# Antibody substitutions at the surface of a moth CBM39 domain

The surface this antibody covers has two parts: a stretch of beta strands rich in leucine and valine, and a neighbouring loop where polar and charged side chains sit beside an isoleucine. Both belong to the CBM39 domain of the beta-1,3-glucan-binding protein from Hyphantria cunea. Every structure and binding outcome here comes from a prediction model, not from measurement.

Target sequence: YQVPQVTVQALKPRGFKASIPDSPSVSLFVFQGNINRAISKSDIGTISGEILKAKDGRWTFEDPNVELKVGDVVNYYVVVVSNRGGYIKDNLSFTVSALED

Starting antibody Fv: VH: QITLKESGPTLVKPTQTLTLTCTVSGFLVSNWGVHWIRQPPGKALEWLGVIWRDGDKDYNAAFMSRLTITKDNSKNQVVLTMNNMDPVDTATYYCARSLFFADYFIYWGQGTLVTVSS VL: DIQMTQSPSSLSASVGDRVTITCKASQDISNELAWYQQKPGKAPKLLIYDASKRATGVPDRFSGSGYGTDFTFTISSLQPEDIATYFCQQYYDKPLTFGQGTKLEIK

Predicted structure:
């Protein structure tokens, strides 16, 4: 198993989403991120969550209250647990170029 | 919300076996390791061991000869078994969950006091 | 095993005082040290991790510093609700080990 490309969105007037496609073997999706600050896999992110179930074919973390602006950088890592083990994708970043509806 | 809760007997006689159950909610023991940590009255916390998501275990060598940690993924429970209890084993017993890659603890059970006495 | 030696064992201070507690590891643990607050009859609460990082929701008056073997925990202006026992934990190597604690009282 390899962690798929993470889809990230900054929302208006506020909110953030990060998601991956569902796979039959996946049982947990974890998102850990910081805004305009570095993050390592030993860190608790200021925007973070654990997703226990897929919905509509995706594992989606959402923080509806976080406010982002154009130029903000979300530095993050994700963990995916499958029936074959835990997998990390770290050293990821997302620069907000636009806010989406 | 993530919760852990310890349950089991509060009084055990010397030489008896202690069995404690940690029941978790808000996460699955099939996805996360669960640690056991105890605190004798007025003393430092002592790490006992961990059972990982895949069932692998690490034990503190000081307790390893009489300690077993098991789990039941279907019940979302982790079980501590400690043989040959002694009055010095009187302590509050906690189950706890760390981060995925760092063994410091955000989520703790409320603890259960186990008294070992004749 | 890595021993964590904490000092002082108890401390009495006034509201508004700066409080400093130290923790010494018996070997180099890099920055892999956490600080906890524990109130009577309660489970520990994480305050500081990686020696100097505040956990989410922890007030700014709590801080930590150090690297290697010598670590310091500071409350910059003591509040009445800060009455508790404070202790460090190393997570560099197993077994995980904890300091003996510092009982903090308001005089």
């Amino acid at each position: 198993y390899q962690v798929p490309q993470v889809t990230v969105q900054a929302l208006k007037p506020r909110g953030f989403k990060a998601s991956i496609p569902d796979s039959p073997s996946v049982s947990l999706f974890v998102f850990q991120g910081n805004i305009n600050r570095a993050i390592s896999k030993s860190d608790i992110g200021t925007i973070s969550g654990e997703i226990l179930k897929a919905k509509d074919g995706r594992w989606t973390f959402e923080d509806p209250n976080v406010e982002l602006k154009v130029g903000d950088v979300v530095n993050y890592y994700v963990v995916v647990v499958s029936n074959r083990g835990g997998y990390i994708k770290d050293n990821l970043s997302f620069t907000v170029s636009a806010l989406e509806d | 919300q993530i919760t852990l809760k310890e349950s089991g007997p509060t009084l055990v006689k010397p030489t008896q076996t202690l069995t404690l159950t940690c029941t978790v909610s808000g996460f699955l023991v099939s996805n996360w390791g669960v640690h056991w940590i105890r605190q004798p009255p007025g003393k430092a916390l002592e790490w006992l061991g961990v059972i990982w998501r895949d069932g692998d275990k690490d034990y503190n060598a000081a307790f390893m000869s009489r300690l077993t940690i098991t789990k039941d993924n279907s019940k979302n429970q982790v079980v501590l078994t400690m043989n040959n209890m002694d009055p010095v084993d009187t302590a509050t017993y906690y189950c706890a969950r760390s981060l995925f890659f760092a063994d410091y603890f955000i989520y703790w059970g409320q603890g259960t006091l186990v008294t070992v006495s004749s | 095993d890595i021993q964590m030696t904490q000092s002082p064992s108890s401390l009495s201070a006034s509201v508004g005082d700066r409080v400093t507690i130290t923790c010494k590891a018996s070997q180099d643990i890099s920055n892999e040290l956490a600080w906890y607050q524990q109130k009577p009859g309660k489970a520990p609460k994480l305050l500081i991790y990686d020696a100097s990082k505040r956990a989410t929701g922890v007030p700014d008056r709590f801080s930590g510093s150090g690297y290697g073997t010598d670590f310091t925990f500071t409350i910059s202006s003591l509040q009445p609700e800060d009455i508790a026992t404070y202790f460090c934990q190393q997570y560099y190597d197993k077994p995980l080990t904890f300091g003996q604690g510092t009982k903090l009282e308001i005089k």

Binder residues carry H: for the heavy chain or L: for the light chain, and target residues have no prefix. Numbering is sequential along each chain. Each mutant is compared with the parent sequence, meaning the best design so far.

## L:Y49R

Problem: Can arginine replace this tyrosine in the light-chain framework?

Solution: L:Y49R is predicted to impair binding. The tyrosine lies against D43 and I44 in the target loop, whereas the mutant cannot be placed reliably. Arginine might seem a natural partner for acidic D43, but its charge probably cannot make up for the tyrosine's fit.

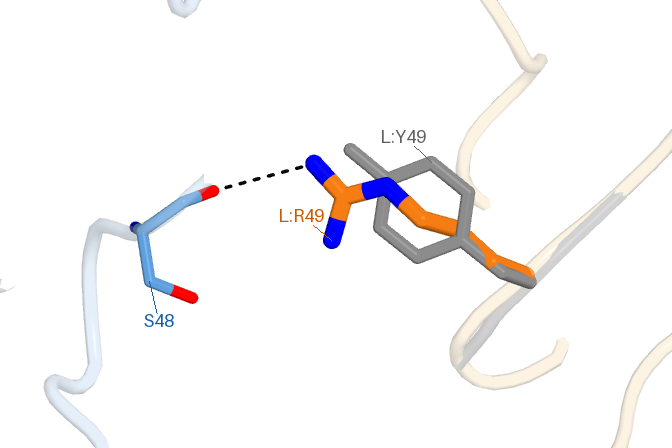
L:Y49R near target S48, with the parent overlaid on the new pose, the old side chain gray, the new one orange and the target blue. Here and below, any dashes link polar atoms that lie close in one sampled model; some don't hold up in repeat predictions, and the text doesn't count them.

## H:Y104F

Problem: What happens when this CDR-H3 tyrosine becomes phenylalanine?

Solution: Predicted affinity falls with H:Y104F. The tyrosine hydrogen-bonds to the S42 backbone and rests on I44, while the mutant's pose is uncertain. Phenylalanine keeps the ring and lacks only the hydroxyl, which suggests that the hydrogen bond matters.

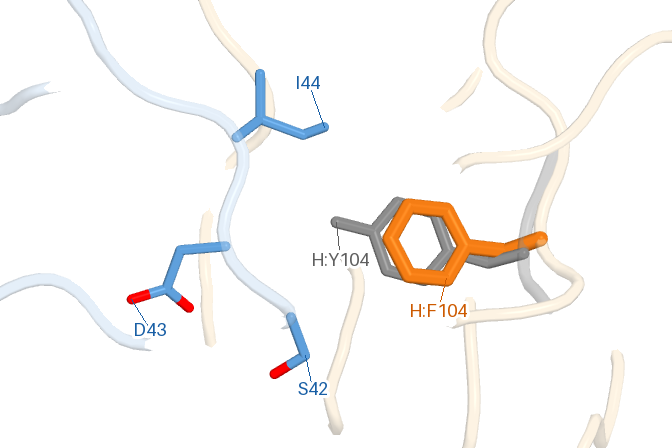
H:Y104F with target S42, D43 and I44.

## H:D103E

Problem: Does a longer acidic side chain in CDR-H3 make a difference?

Solution: H:D103E comes out ahead in the prediction and joins the parent sequence. Neither aspartate nor glutamate keeps a steady hold on the target, but L:Y49 gains a hydrogen bond to the I44 backbone. The extra methylene may act indirectly, adjusting how the two chains meet the target loop.

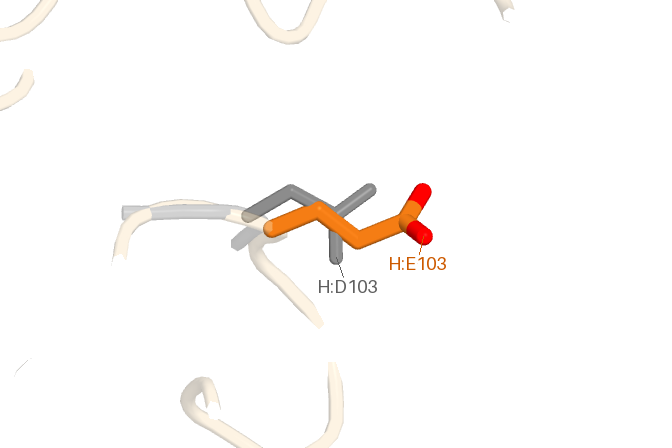
H:D103E, with no target residue near enough to show.

## H:L28S

Problem: How does a small polar serine fare in place of this CDR-H1 leucine?

Solution: H:L28S is predicted to destabilize the complex severely. The leucine has no persistent target contact, yet the mutant lacks a dependable pose. The contacts do not explain this, though leucine may help support the shape of CDR-H1.

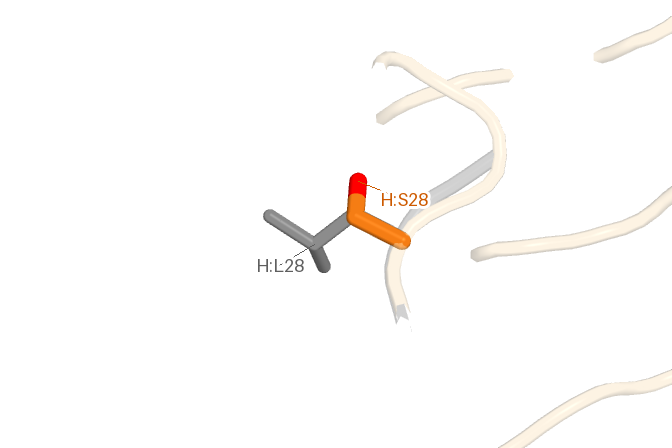
H:L28S, with the parent overlaid on the new pose and no target residue nearby.

## H:F101W

Problem: Does a larger aromatic ring suit this CDR-H3 position?

Solution: Predicted affinity falls steeply with H:F101W. Phenylalanine sits against K41 and I88, and with tryptophan the model finds no convincing arrangement. The bulkier indole may be the wrong shape for that space.

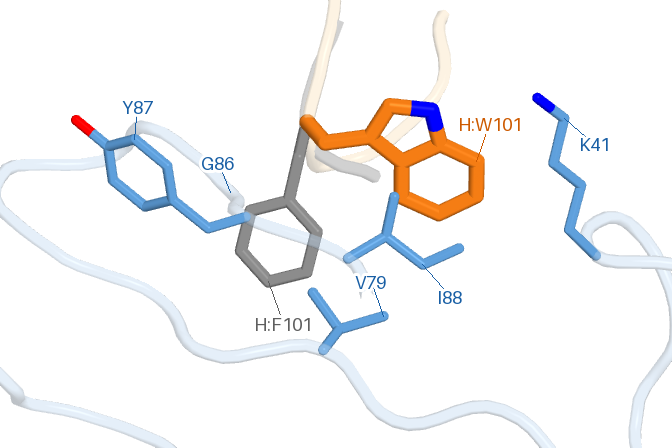
H:F101W in overlay, with target K41, V79, G86, Y87 and I88.

## H:S98G

Problem: What does glycine do in place of serine near the base of CDR-H3?

Solution: H:S98G leaves predicted affinity about level, so the parent sequence keeps its serine. Neither residue engages the target consistently. Elsewhere, H:N31 loses its packing against S27, apparently at little net cost.

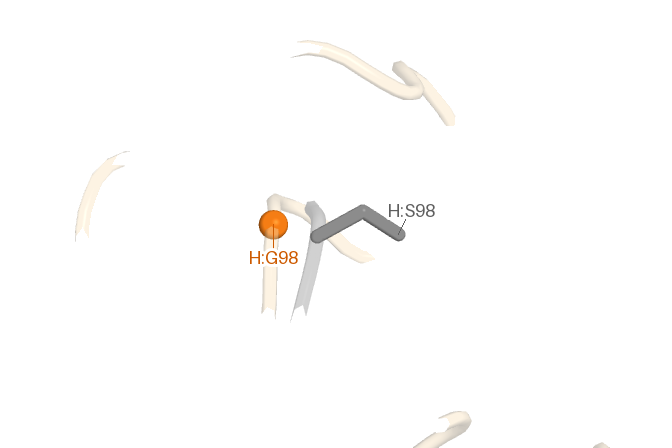
H:S98G, with no target residue within drawing range.

## H:Y104M

Problem: Can flexible methionine stand in for the CDR-H3 tyrosine?

Solution: H:Y104M comes out far behind in the prediction. Tyrosine's bond to the S42 backbone and its contact with I44 give way to a poorly defined complex. Together with the phenylalanine mutant, this suggests that the site favors a hydroxyl held in place by a rigid ring.

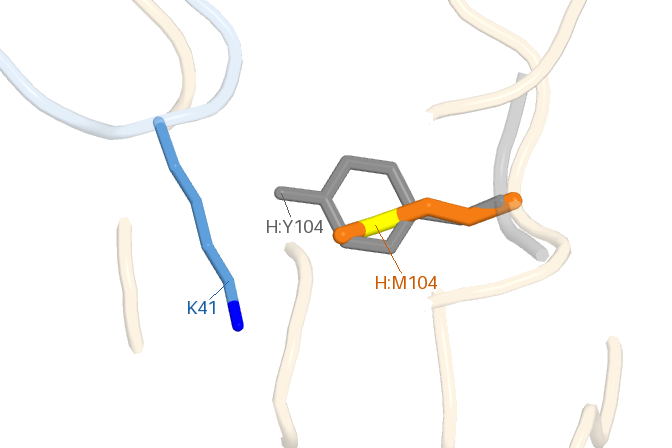
H:Y104M in overlay, beside target K41.

## L:Y49F

Problem: Is phenylalanine interchangeable with tyrosine at this framework position?

Solution: L:Y49F is predicted to impair binding greatly. In the current parent sequence, tyrosine touches D43 and I44 and also hydrogen-bonds to the I44 backbone. The mutant has no trustworthy pose. Neither phenylalanine nor arginine offers an aromatic ring tipped with a hydroxyl, which may be why both fall short.

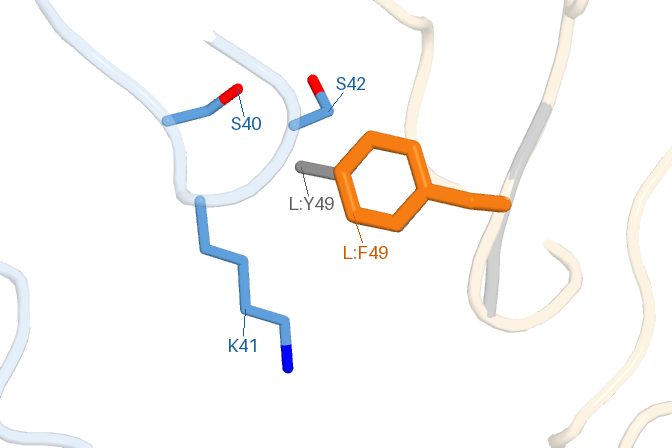
L:Y49F in overlay, with target S40, K41 and S42.

## H:N31E

Problem: What follows when this CDR-H1 asparagine becomes glutamate?

Solution: With H:N31E, predicted affinity falls sharply. Asparagine hydrogen-bonds to both the backbone and side chain of S27 and nestles against S27 and L28. The mutant's placement is unresolved. Glutamate is longer, charged and unable to donate a side-chain hydrogen bond, any of which could upset this fit.

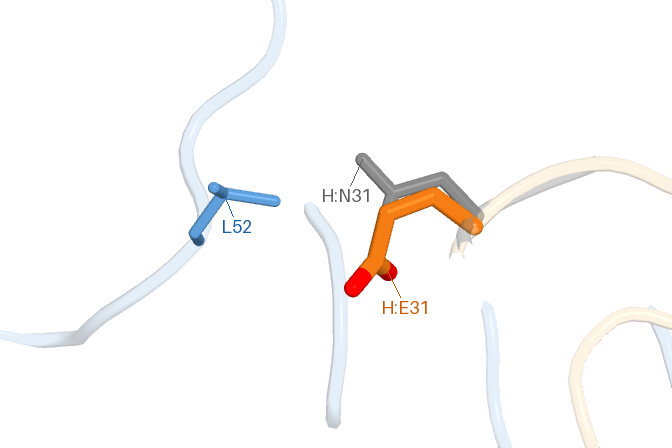
H:N31E in overlay, near target L52.

## L:K53H

Problem: How does histidine compare with lysine in CDR-L2?

Solution: L:K53H is predicted to destabilize the complex markedly. Lysine forms a salt bridge with D43, and no clear binding mode emerges with histidine. Being shorter and mostly uncharged at neutral pH, histidine is unlikely to preserve that pairing.

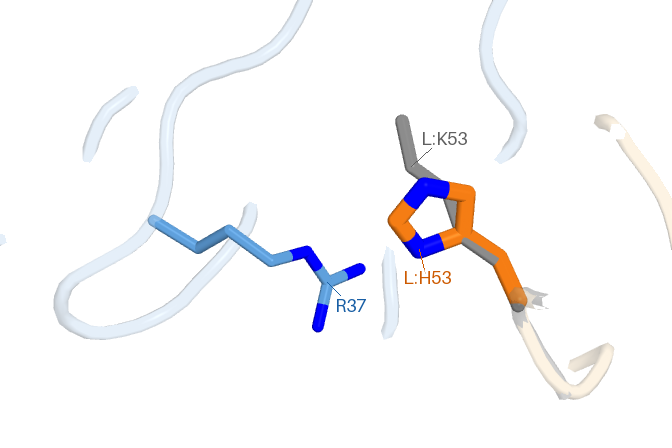
L:K53H in overlay, beside target R37.

## H:F27I

Problem: Can branched isoleucine take over from this CDR-H1 phenylalanine?

Solution: H:F27I lands far behind the parent sequence in the prediction. The phenylalanine only grazes E50, too little to explain why the mutant cannot be positioned with confidence. Like its neighbour H:L28, it may shape the loop that presents H:N31 and H:W32.

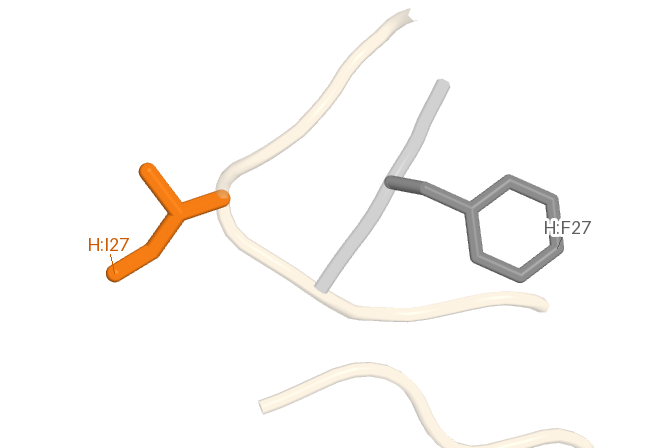
H:F27I in overlay, with no target residue close enough to appear.

## H:N31D

Problem: What about aspartate, which matches this CDR-H1 asparagine in size?

Solution: H:N31D is predicted to impair binding severely. The parent's hydrogen bonds to S27 again give way to an uncertain pose. Since both acids fare badly, length alone is an unlikely cause, and the lost amide donor or the added negative charge is a better explanation.

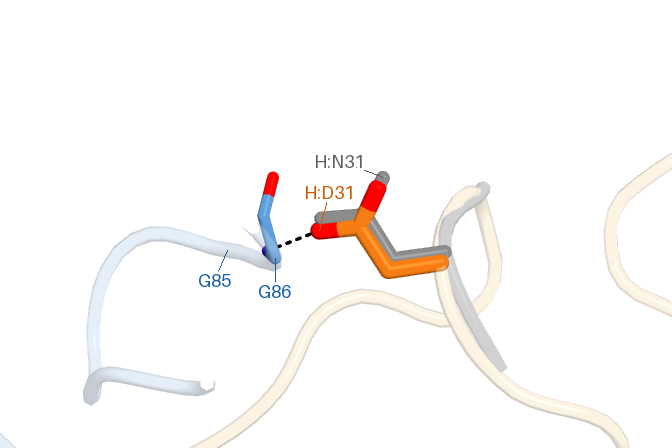
H:N31D in overlay, with target G85 and G86.

## H:L99N

Problem: Does polar asparagine suit the place of this CDR-H3 leucine?

Solution: Predicted affinity falls a long way with H:L99N. Leucine lies along S42, D43 and I44, while the mutant settles into no reliable position. An amide is probably a poor match for the hydrocarbon side chain of I44.

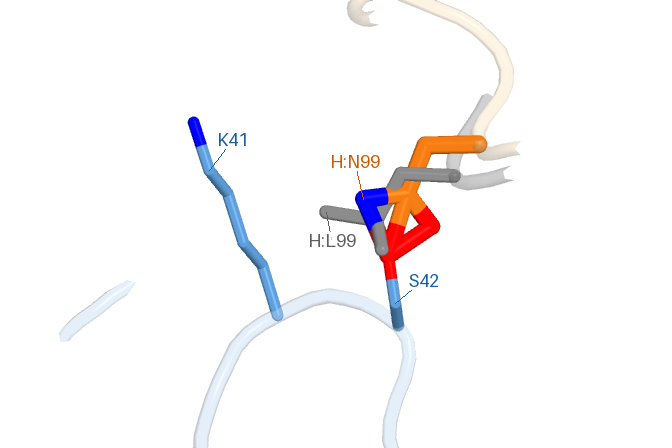
H:L99N in overlay, near target K41 and S42.

## H:R97K

Problem: What is the effect of exchanging one positive residue for another in CDR-H3?

Solution: H:R97K is predicted to destabilize the complex greatly. Arginine makes a salt bridge with E50, and the lysine complex is too uncertain to interpret. Charge alone seems insufficient, so the reach or flat shape of arginine's guanidinium group may matter.

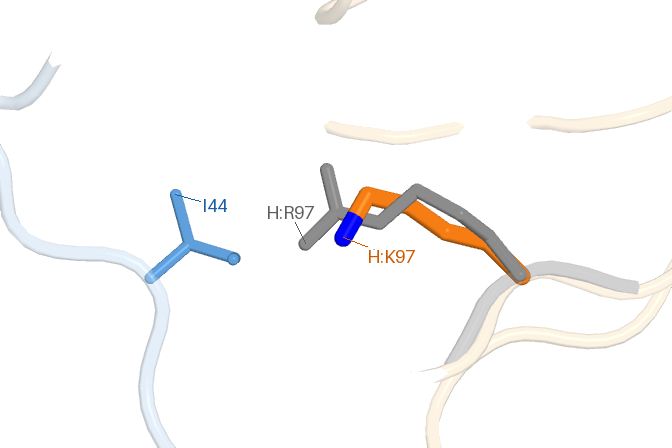
H:R97K in overlay, beside target I44.

## H:L99M

Problem: How does unbranched methionine compare with the CDR-H3 leucine?

Solution: H:L99M is predicted to improve binding and is carried into the parent sequence. Leucine contacts S42, D43 and I44, whereas methionine contacts only I44, so the gain is not explained by wider contact. Methionine may adapt better to I44 while keeping the nonpolar character that asparagine lacks.

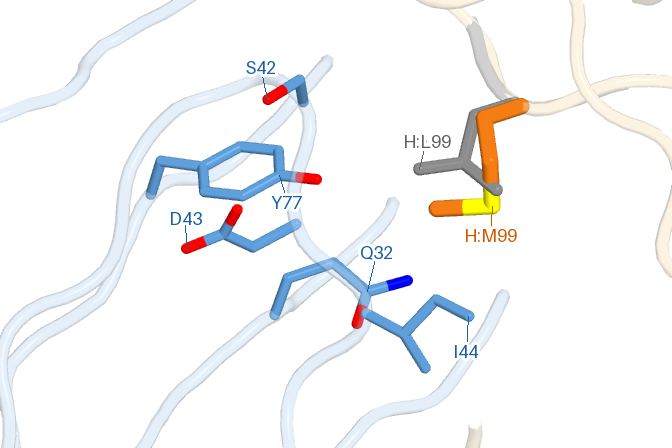
H:L99M with target Q32, S42, D43, I44 and Y77.

## H:R53L

Problem: What happens when leucine replaces this arginine in CDR-H2?

Solution: Predicted affinity rises sharply with H:R53L, and the substitution is kept. In the parent sequence, arginine rests only on G85. Leucine fits against V81, R84 and G85, and H:F101 gains contact with V79. A nonpolar side chain probably suits V81 better, and removing a positive charge near R84 may also ease repulsion.

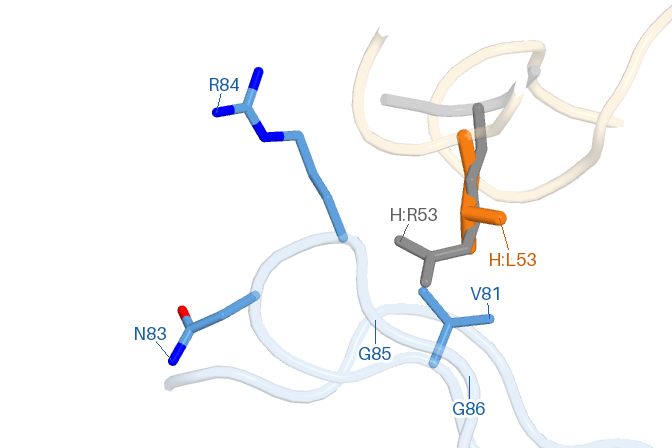
H:R53L with target V81, N83, R84, G85 and G86.

## The resulting design: H:D103E+H:L99M+H:R53L

The best design carries H:D103E+H:L99M+H:R53L and an unchanged light chain. It comes out far ahead of the start in the prediction, and its interface is modelled with confidence.

Final sequence: VH: QITLKESGPTLVKPTQTLTLTCTVSGFLVSNWGVHWIRQPPGKALEWLGVIWLDGDKDYNAAFMSRLTITKDNSKNQVVLTMNNMDPVDTATYYCARSMFFAEYFIYWGQGTLVTVSS VL: DIQMTQSPSSLSASVGDRVTITCKASQDISNELAWYQQKPGKAPKLLIYDASKRATGVPDRFSGSGYGTDFTFTISSLQPEDIATYFCQQYYDKPLTFGQGTKLEIK

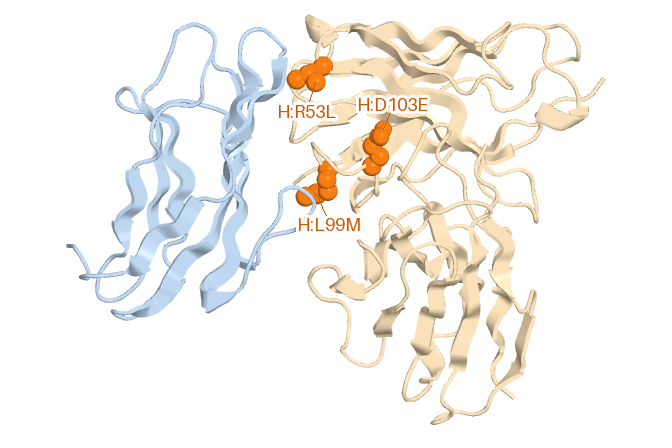
The whole complex, with the target pale blue, the binder pale orange and the side chains that differ from the start as orange spheres.

## What this target wants from a binder

Across the strands, the predictions favor nonpolar side chains of well-matched size. H:W32 covers L28, V30 and E50, and H:F100 covers L28, V79 and V81, although neither position is varied here. Phenylalanine at H:101 meets K41, V79 and I88, and leucine at H:53 suits the patch around V81, R84 and G85 much better than arginine does.

At the target loop, the favored arrangement surrounds I44 with H:M99, H:I106 and the tyrosines H:Y104 and L:Y49, which also hydrogen-bond to the loop's backbone. Specific polar partners complete the interface: asparagine at H:31 for S27, arginine at H:97 for E50, and lysine at L:53 for D43. Away from direct contact, glutamate is preferred to aspartate at H:103.

The predictions argue against replacing either tyrosine, placing an acid at H:31, putting a polar amide at H:99 or enlarging H:F101 to tryptophan. They also disfavor even conservative-looking changes to the salt-bridge residues. H:F27 and H:L28 are best retained too, since a residue with little or no target contact can still matter greatly to predicted binding.